The work concerned the following two sequences, the first a DUF3848 domain-containing protein from Bacteria and the second an 85-residue minibinder designed against it.

Target, DUF3848 domain-containing protein: MKRKEHSEKERELLKKVRTEYEMFRYRMLLCPAQEVYNSCRVICFYECLYEYFQYCEKINRDFINVSYKKEWVLAKLWEIYLENEYLKADTWDEIEYILNAYVKDFMDRQKPQEEER

Starting binder: GKSDAELKAIILEAVEKNDPDSYDEVVDSGFSAKEIIKAATKILKKAPQEKRRAISDLIMVVMENSDDDVTSVIEEFLEALKAAQ

Backbone model:
Amino acid sequence: MKRKEHSEKERELLKKVRTEYEMFRYRMLLCPAQEVYNSCRVICFYECLYEYFQYCEKINRDFINVSYKKEWVLAKLWEIYLENEYLKADTWDEIEYILNAYVKDFMDRQKPQEEER
Amino acid sequence: GKSDAELKAIILEAVEKNDPDSYDEVVDSGFSAKEIIKAATKILKKAPQEKRRAISDLIMVVMENSDDDVTSVIEEFLEALKAAQ
Repeated sequence: MKRKEHSEKERELLKKVRTEYEMFRYRMLLCPAQEVYNSCRVICFYECLYEYFQYCEKINRDFINVSYKKEWVLAKLWEIYLENEYLKADTWDEIEYILNAYVKDFMDRQKPQEEER
Repeated sequence: GKSDAELKAIILEAVEKNDPDSYDEVVDSGFSAKEIIKAATKILKKAPQEKRRAISDLIMVVMENSDDDVTSVIEEFLEALKAAQ
């Protein structure tokens, strides 16, 4: 296991996640009250995700490996959540399911038509 | 010689127009994403409240169109935005 490189990837991911979350939060505070009220679902989702990233002791390694250099991780997870109508994303188990879906989506996109050489 | 003043003027014009096409013009200005974000931060610190959303919208467009790692300059922008609250 690569103990130091893994720690650096997780730190890089968490820094980008924090930056994305804070941009979302402080831009939302610049919106009119009606727009903020109408954004209740995405606000709650971002709050739950950010709490998970802040306090989860051991984030899934596969997720870290595919996401640590990506921008807009929270926004992509929101898109995946919307595509999975049966999830509430109010438990860490459901959040981890969404993270696994992110990994699967990333892996599927990396496999172009291999028969075309 | 007057590239700082030039960038400031371009950003202020885009913020005044406050529309997506004007932000794309800043992205295409020839200045780097880091230069644009740093200049926008200086403008934000002195901006009236009603301009702050437009400045943040510009930053979102710059981030979306940049391949560069702009994390450190975005952190500076966020600190300025928090202080302006």

The site on the target is formed mainly by helical residues, among them K15, K16, T19, E22, M23, Y26, R27 and L30, with E35 further along and the loop residues C31, P32, E71 and W72 at its edges. It is therefore mixed in character: basic side chains lie close to a hydrophobic and aromatic surface, and acidic residues are interspersed. The starting binder met it with its fourth and fifth helices. From helix 4, binder D57 formed a salt bridge with target R27, while binder M60 and M63 lay against target W72. From helix 5, binder F77 and L78 covered target M23, and binder E75 and K82 paired with target K15 and E22 respectively.

Structures and effects alike were computed, the effects from the modelled interfaces, and nothing was measured; whether any of these designs binds in reality is unknown. Each trial altered the running best, and a variant replaced it only when its predicted binding was better.

Trial 1 was M63->L. Probably, by the prediction, this mutation left the binder binding the target more tightly, and L63 was carried forward. The residue sits on helix 4, facing target W72, and both the methionine and the leucine rested against that ring. The contact was thus kept rather than created. Elsewhere, binder R53 reached target C31, L81 reached R27, and the side chain of Q85 hydrogen-bonded to the backbone of Y26, whereas the salt bridge from binder D69 to target K16 was lost. A plausible reading is that leucine, also hydrophobic but branched, suited the aromatic surface while the surrounding contacts rearranged in the binder's favor.

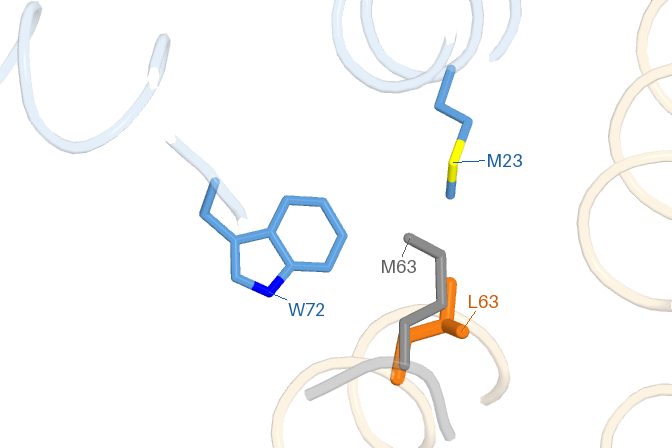
Close-up of M63->L with target residues M23 and W72, the old side chain in gray, the new one in orange and the target's residues in blue. The close-ups each come from a single predicted structure, whose polar contacts are dashed; some don't hold up in repeat predictions, and the text doesn't count them.

Trial 2 combined R53->K + D69->V. Following these mutations, the binder–target complex showed improved predicted binding, and both were retained. Binder R53, on helix 4, had touched target C31 and formed a salt bridge with E35. K53 kept that salt bridge and lay against L30, C31 and P32. Residue 69, in the loop before helix 5, had no steady partner as aspartate and only grazed target E71 as valine. Lysine preserved the positive charge opposite E35, which probably explains why the pairing survived. Removing a negative charge near E71 may also have helped, but the two contributions were not separated.

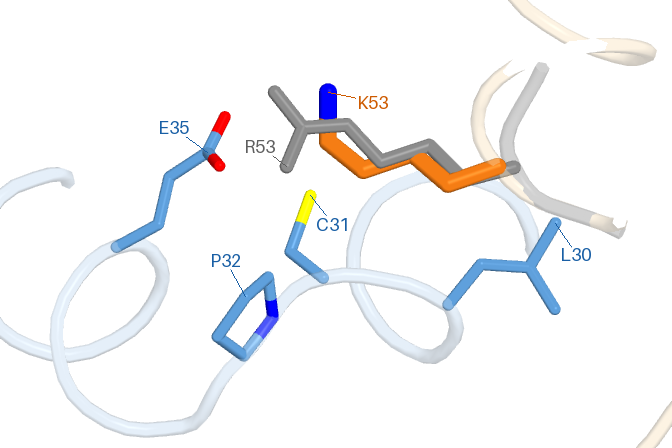
Close-up of R53->K with target residues L30, C31, P32 and E35.

Trial 3 combined D57->N + L81->I. When this pair was introduced into the running best, predicted binding to the target declined, so D57 and L81 were kept. D57, on helix 4, had held target R27 in a salt bridge; N57 merely brushed L30. On helix 5, L81 had rested on target M23 and R27, whereas I81 lay against Y26. The binder also shifted on the surface, and K53 lost its contacts with C31 and P32. Asparagine carries no charge with which to answer an arginine, a likely part of the decline, although the change at position 81 may have shared in it.

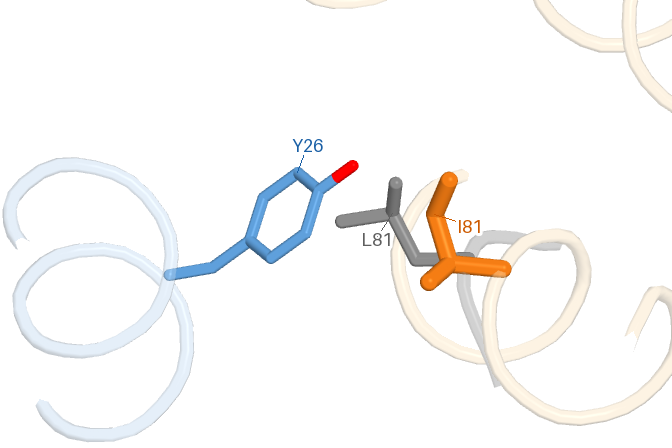
Close-up of L81->I with target residue Y26, the old binder laid onto the new pose.

Trial 4 combined I74->M + L78->A, both on helix 5. Probably, as modelled, the pair left the binder binding the target more tightly, and it joined the running best. I74 had made only light contact with target T19, M23 and E71; M74 settled against M23, E71 and W72. L78 moved the other way, from firm contact with T19, E22 and M23 to a slight touch as alanine. Binder T71 also gained a hydrogen bond to target E71, while the salt bridge between K53 and E35 disappeared. The longer, flexible methionine may have offset what the small alanine gave up, but only the combination was tested.

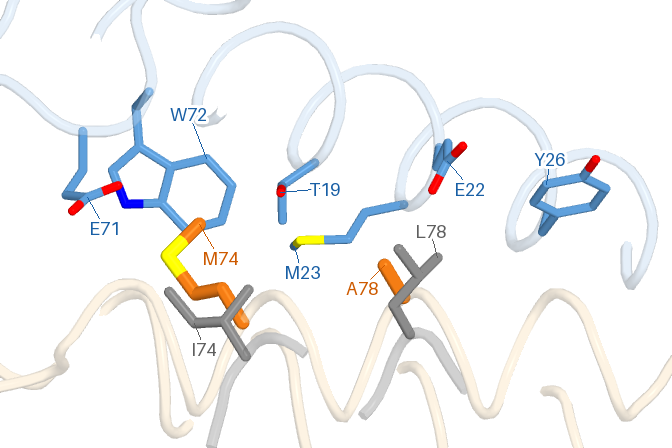
Close-up of I74->M and L78->A with target residues T19, E22, M23, Y26, E71 and W72.

Trial 5 combined E16->D + T71->D. Following these mutations, the binder–target complex showed essentially unchanged predicted binding, and neither was adopted. Residue 16, on helix 1, had no steady target contact in either form. At the start of helix 5, T71 had hydrogen-bonded to target E71; D71 instead formed a salt bridge with target K16 but stood close to the acidic E12 and E71. The new attraction and the new repulsion may roughly have cancelled.

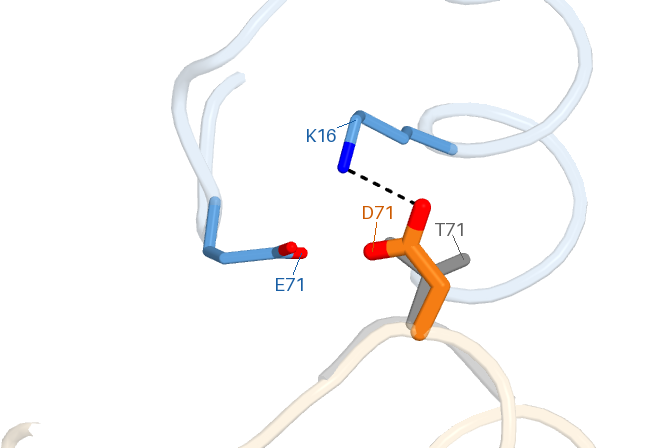
Close-up of T71->D with target residues K16 and E71.

Trial 6 was L7->V. When this mutation was introduced into the running best, predicted binding to the target held steady, and L7 was retained. The residue lies on helix 1, away from the target, and neither side chain made a steady contact with it. Exchanging one hydrophobic residue for a slightly smaller one there left the interface with little reason to change.

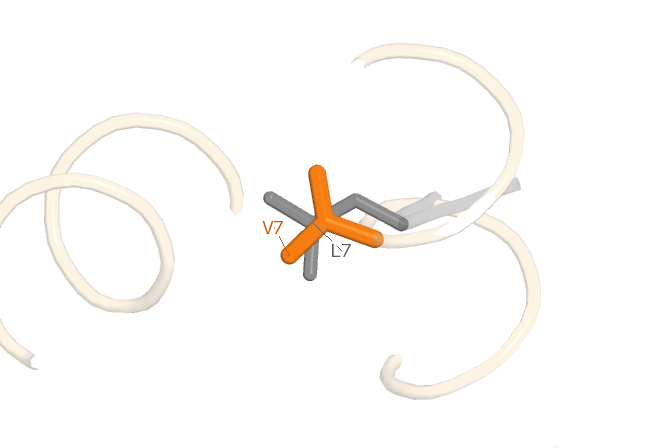
Close-up of L7->V, with no target residue close enough to be drawn.

Trial 7 was F77->V. Probably, according to the model, this mutation left the binder binding the target about as tightly as before, and F77 stayed in place. On helix 5, the phenylalanine had covered target M23 and R27; the smaller valine kept only M23. Binder L81 also lost its contact with R27. Against these losses, the salt bridge between K53 and target E35 reappeared, and the backbone of binder T71 hydrogen-bonded to target E71. Gains elsewhere may have compensated for the smaller hydrophobic surface.

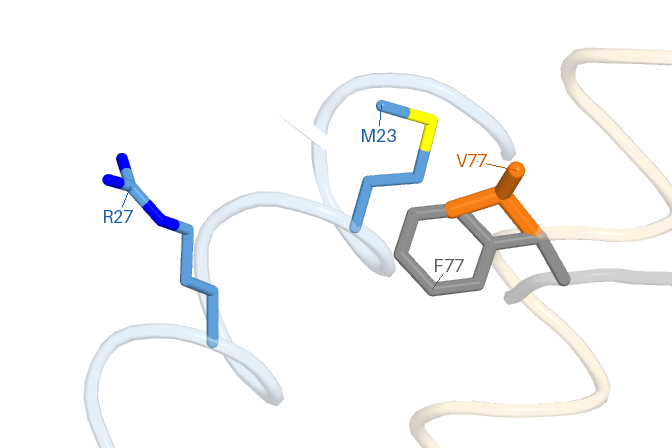
Close-up of F77->V with target residues M23 and R27.

Trial 8 was M60->R. Following this mutation, the binder–target complex showed severely impaired predicted binding, and M60 was kept. In the running best, M60 lay near the middle of the helix 4 contact surface, against target R27 and W72. With arginine there, the model gave no placement of the binder that could be trusted, so no replacement contacts can be described. The likely difficulty is charge: the mutation put a second positive group where the target already presents R27.

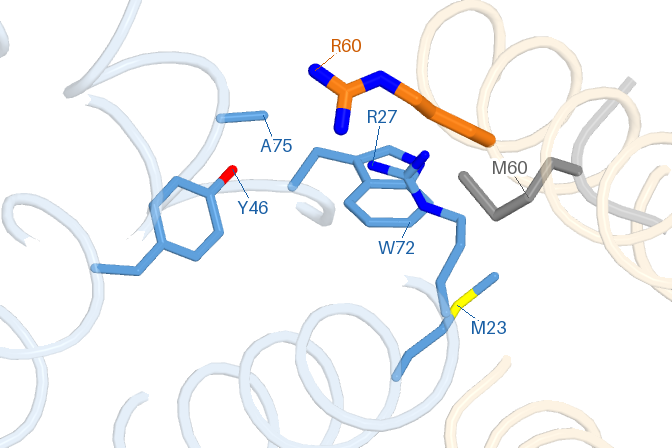
Close-up of M60->R with target residues M23, R27, Y46, W72 and A75.

Trial 9 combined K8->A + A84->V. When the pair was introduced into the running best, predicted binding to the target improved, and both mutations were carried forward. Residue 8 is on helix 1 and residue 84 near the end of helix 5, and neither touched the target steadily before or after the change. The contacts therefore do not account for the gain. An indirect effect through the binder's own structure is possible, but nothing in the interface demonstrates it or shows which mutation mattered.

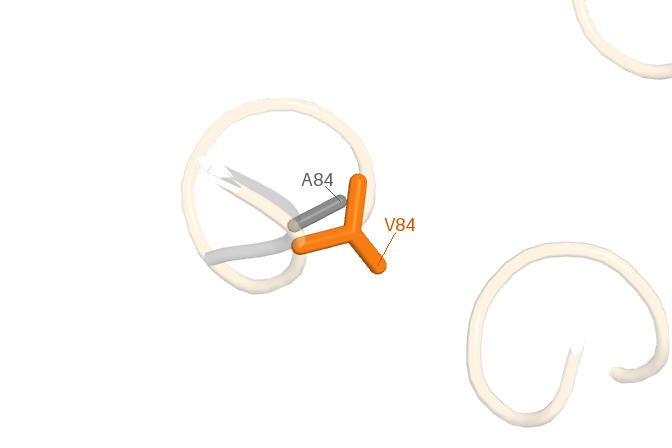
Close-up of A84->V, with no target residue close enough to be drawn.

Trial 10 was A5->P. Probably, on the computed evidence, this mutation left the binder binding the target just as tightly, and A5 was retained. The position is near the beginning of helix 1 and made no steady target contact with either residue. The one recorded loss was at a distance, where binder M74 no longer rested on target E71. That contact was evidently not critical to the prediction, since the outcome scarcely moved without it.

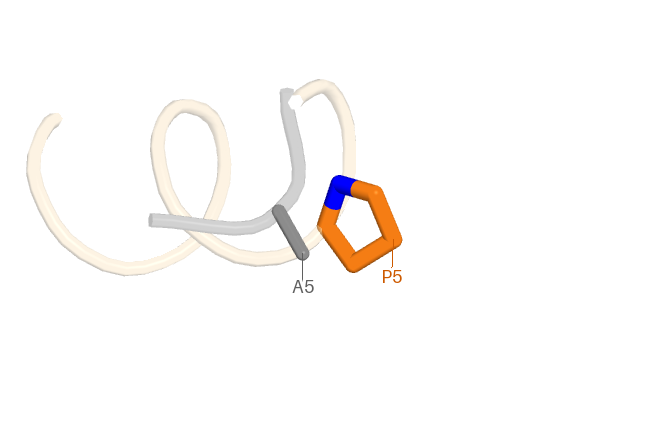
Close-up of A5->P, with no target residue close enough to be drawn.

Trial 11 combined K53->D + D57->G, both on helix 4. Following these mutations, the binder–target complex showed severely impaired predicted binding, and the running best was left as it was. K53 had rested on target C31 and P32 and paired with E35; D53 found no steady partner. D57 had held R27 in a salt bridge, while G57 only grazed E71. The binder was also placed differently on the target. Both mutations removed a charge that complemented the target, and D53 would additionally have been repelled by E35, which probably explains much of the loss without dividing it between them.

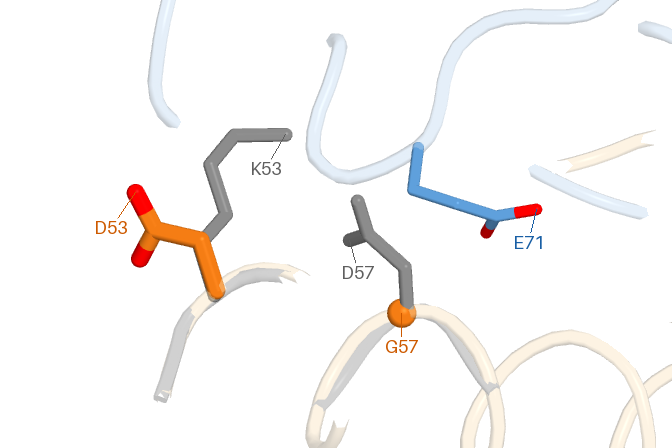
Close-up of K53->D and D57->G with target residue E71, the old binder laid onto the new pose.

Trial 12 combined F77->M + Q85->S. When the pair was introduced into the running best, predicted binding to the target declined sharply, and neither mutation was kept. M77 still lay against target M23 but lost the contact that F77 had made with R27. At the binder's C-terminal end, S85 remained against Y26 and L29, yet the side-chain hydrogen bond from Q85 to the backbone of Y26 was gone. Serine's shorter side chain may have been unable to maintain it. Trial 7 had shown that F77 could be reduced to valine with little predicted cost, but that does not prove position 85 was responsible here.

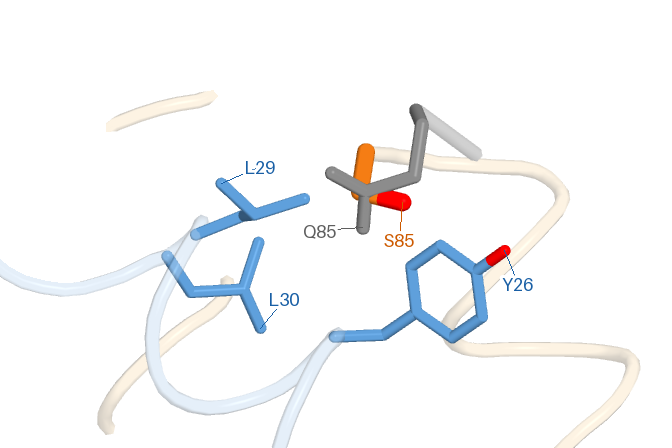
Close-up of Q85->S with target residues Y26, L29 and L30.

Trial 13 was N65->S. Probably, by the same computation, this mutation left the binder binding the target as tightly as before, and N65 was retained. The residue is on helix 4, but it had no steady contact with the target, and the serine made none. One small polar side chain had replaced another outside the contact surface, consistent with the absence of an effect.

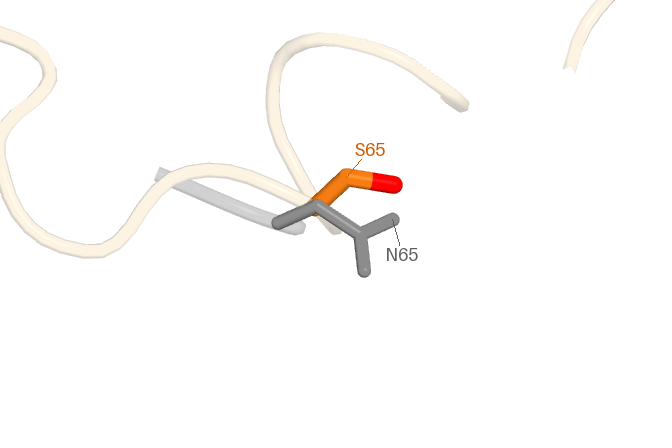
Close-up of N65->S, with no target residue close enough to be drawn.

Trial 14 was L81->F. Following this mutation, the binder–target complex showed severely impaired predicted binding, and L81 was kept. Both residues, on helix 5, lay against target M23 and R27, so the direct contacts at this position looked much alike. Around them, binder M60 gained contact with M23, but K53 lost P32 and F77 lost R27. These changes seem too modest to explain so large a decline. The bulk of the aromatic ring may have disturbed its neighbors, but this remains an inference.

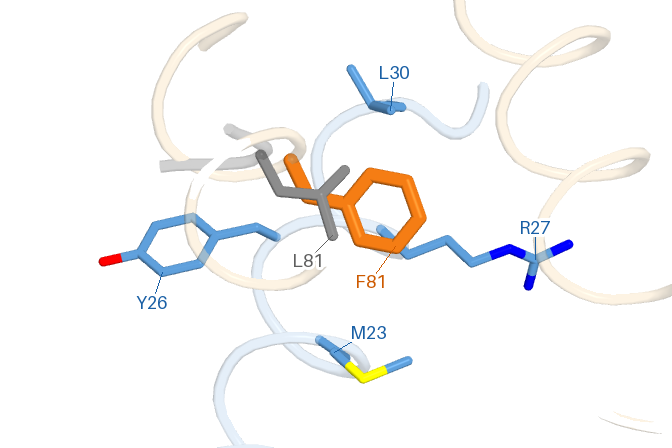
Close-up of L81->F with target residues M23, Y26, R27 and L30.

Trial 15 combined S56->E + E79->D. When the pair was introduced into the running best, predicted binding to the target declined sharply, and both original residues stayed. S56, on helix 4, had hydrogen-bonded to target R27; E56 lost that bond and only skimmed W72, even though its charge could in principle have suited an arginine. On helix 5, E79 had stood near the like-charged E22, and D79 had no steady contact. The binder also adopted a different placement. The larger, charged glutamate may have fitted poorly where the small serine had been, but the separate effects were not resolved.

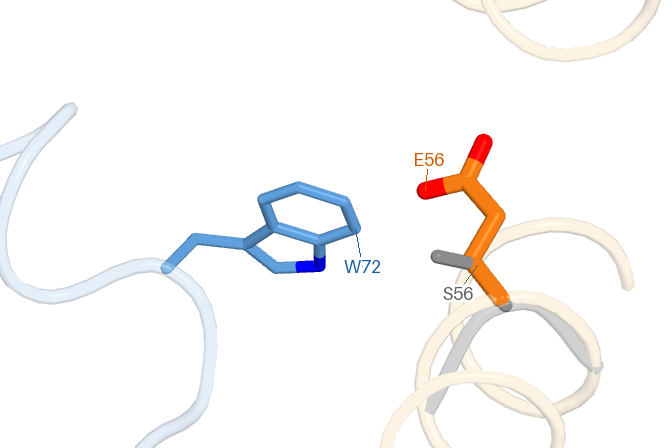
Close-up of S56->E with target residue W72, the old binder laid onto the new pose.

Trial 16 combined E25->K + K46->Q. Probably, as predicted, the pair left the binder binding the target just as tightly, and neither mutation was adopted. Residues 25 and 46 lie on helices 2 and 3, and neither had a steady target contact before or after. Although both mutations altered charge, they did so away from the interface, which likely limited their influence.

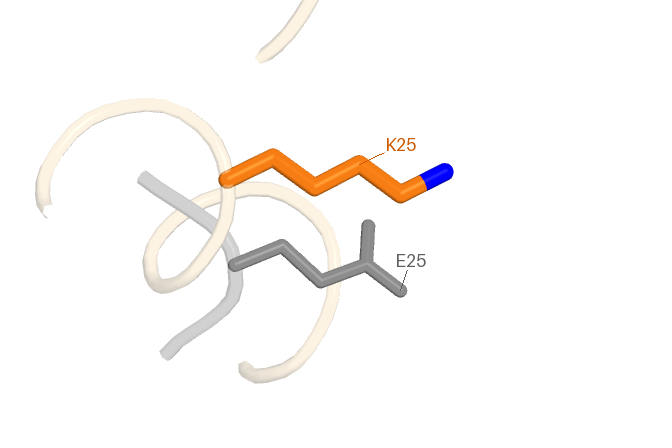
Close-up of E25->K, with no target residue close enough to be drawn.

Trial 17 combined D57->K + E75->M. Following these mutations, the binder–target complex showed severely impaired predicted binding, and D57 and E75 were retained. They had supplied two salt bridges, D57 to target R27 from helix 4 and E75 to target K15 from helix 5. The model offered no dependable placement for the variant, so its new contacts cannot be interpreted. K57 would bring like charge towards R27, and methionine cannot form an ionic pair with K15; either or both may have contributed.

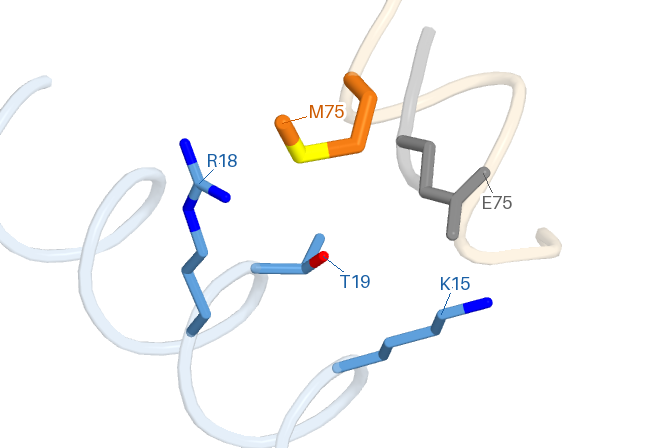
Close-up of E75->M with target residues K15, R18 and T19.

Trial 18 combined K53->R + L81->Y. When the pair was introduced into the running best, predicted binding to the target declined sharply, and K53 and L81 were kept. K53 had rested on target C31 and P32 and paired with E35, while L81 had covered M23 and R27. Again the modelled placement was too uncertain for the new contacts to be read. Arginine retains the positive charge, so loss of charge at position 53 cannot be the reason. The larger, partly polar tyrosine may have been poorly accommodated at position 81, although the pair does not isolate it.

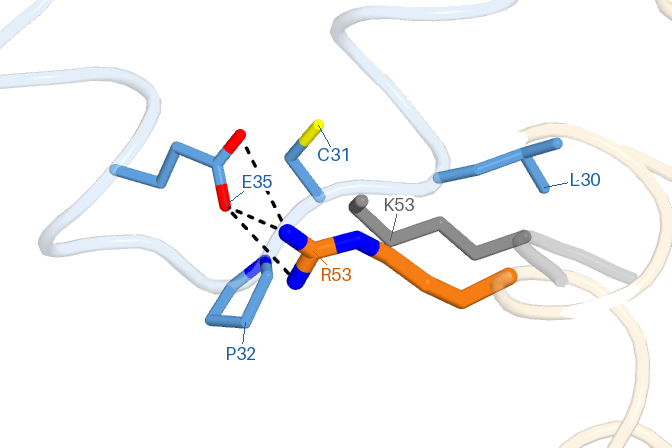
Close-up of K53->R with target residues L30, C31, P32 and E35.

Trial 19 combined A5->P + V70->S. Probably, in the model's estimate, the pair left the binder binding the target just as tightly, and the running best stood. Residue 5 on helix 1 and residue 70 in the loop before helix 5 both lacked steady target contacts, with the old residues and the new. The result agreed with that of A5->P alone, and V70->S added no visible effect.

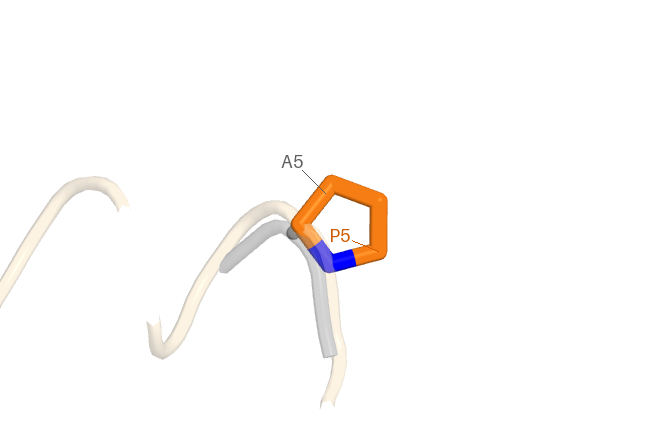
Close-up of A5->P, with no target residue close enough to be drawn.

The overall best was therefore the design reached in trial 9, which differed from the starting binder by K8->A, R53->K, M63->L, D69->V, I74->M, L78->A and A84->V. Its predicted binding was far better than that of the starting design.

Best binder: GKSDAELAAIILEAVEKNDPDSYDEVVDSGFSAKEIIKAATKILKKAPQEKRKAISDLIMVVLENSDDVVTSVMEEFAEALKAVQ

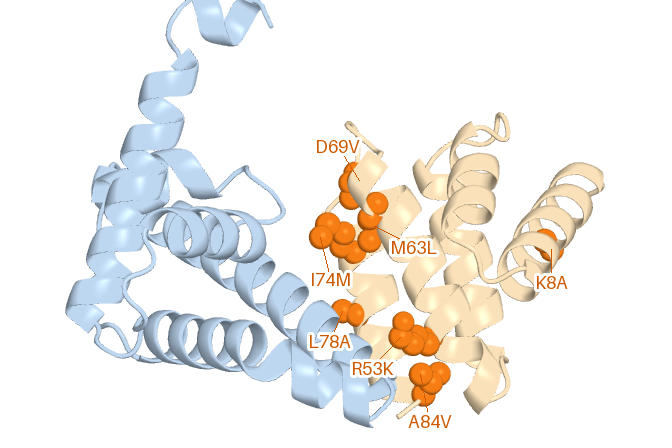
The whole complex, with the target in pale blue, the binder in pale orange and the side chains that differ from the starting design as orange spheres.

Taken together, the predictions favor a binder that presents two helices to this target, with hydrophobic side chains at the center and charges matched around them. On helix 4, an acidic residue at position 57 appears valuable opposite target R27: asparagine, glycine and lysine all accompanied losses, though always alongside a second mutation. A lysine at position 53 suits target E35 and the neighboring C31 and P32; aspartate there should be avoided, while the case against arginine is less certain. Position 60 calls for an uncharged, hydrophobic side chain such as methionine near R27 and W72, and position 63 favors leucine over methionine against W72. The small, polar serine at position 56 is best kept, with the reservation that glutamate was tried only in combination.

On helix 5, leucine is the favored residue at position 81. Phenylalanine alone was strongly unfavorable, and isoleucine and tyrosine also appeared in weaker variants. Methionine at position 74 with alanine at position 78 is supported as a pair, not as two separate rules. An acidic residue at position 75 can pair with target K15, and glutamine at position 85 can reach the backbone of Y26, but the evidence for each comes from a double mutation. Position 77 is more permissive, since valine performed about as well as phenylalanine. Beyond the interface, several substitutions were neutral, yet K8->A + A84->V improved the prediction without touching the target. Direct contacts are thus a useful guide to this site, but not a complete one.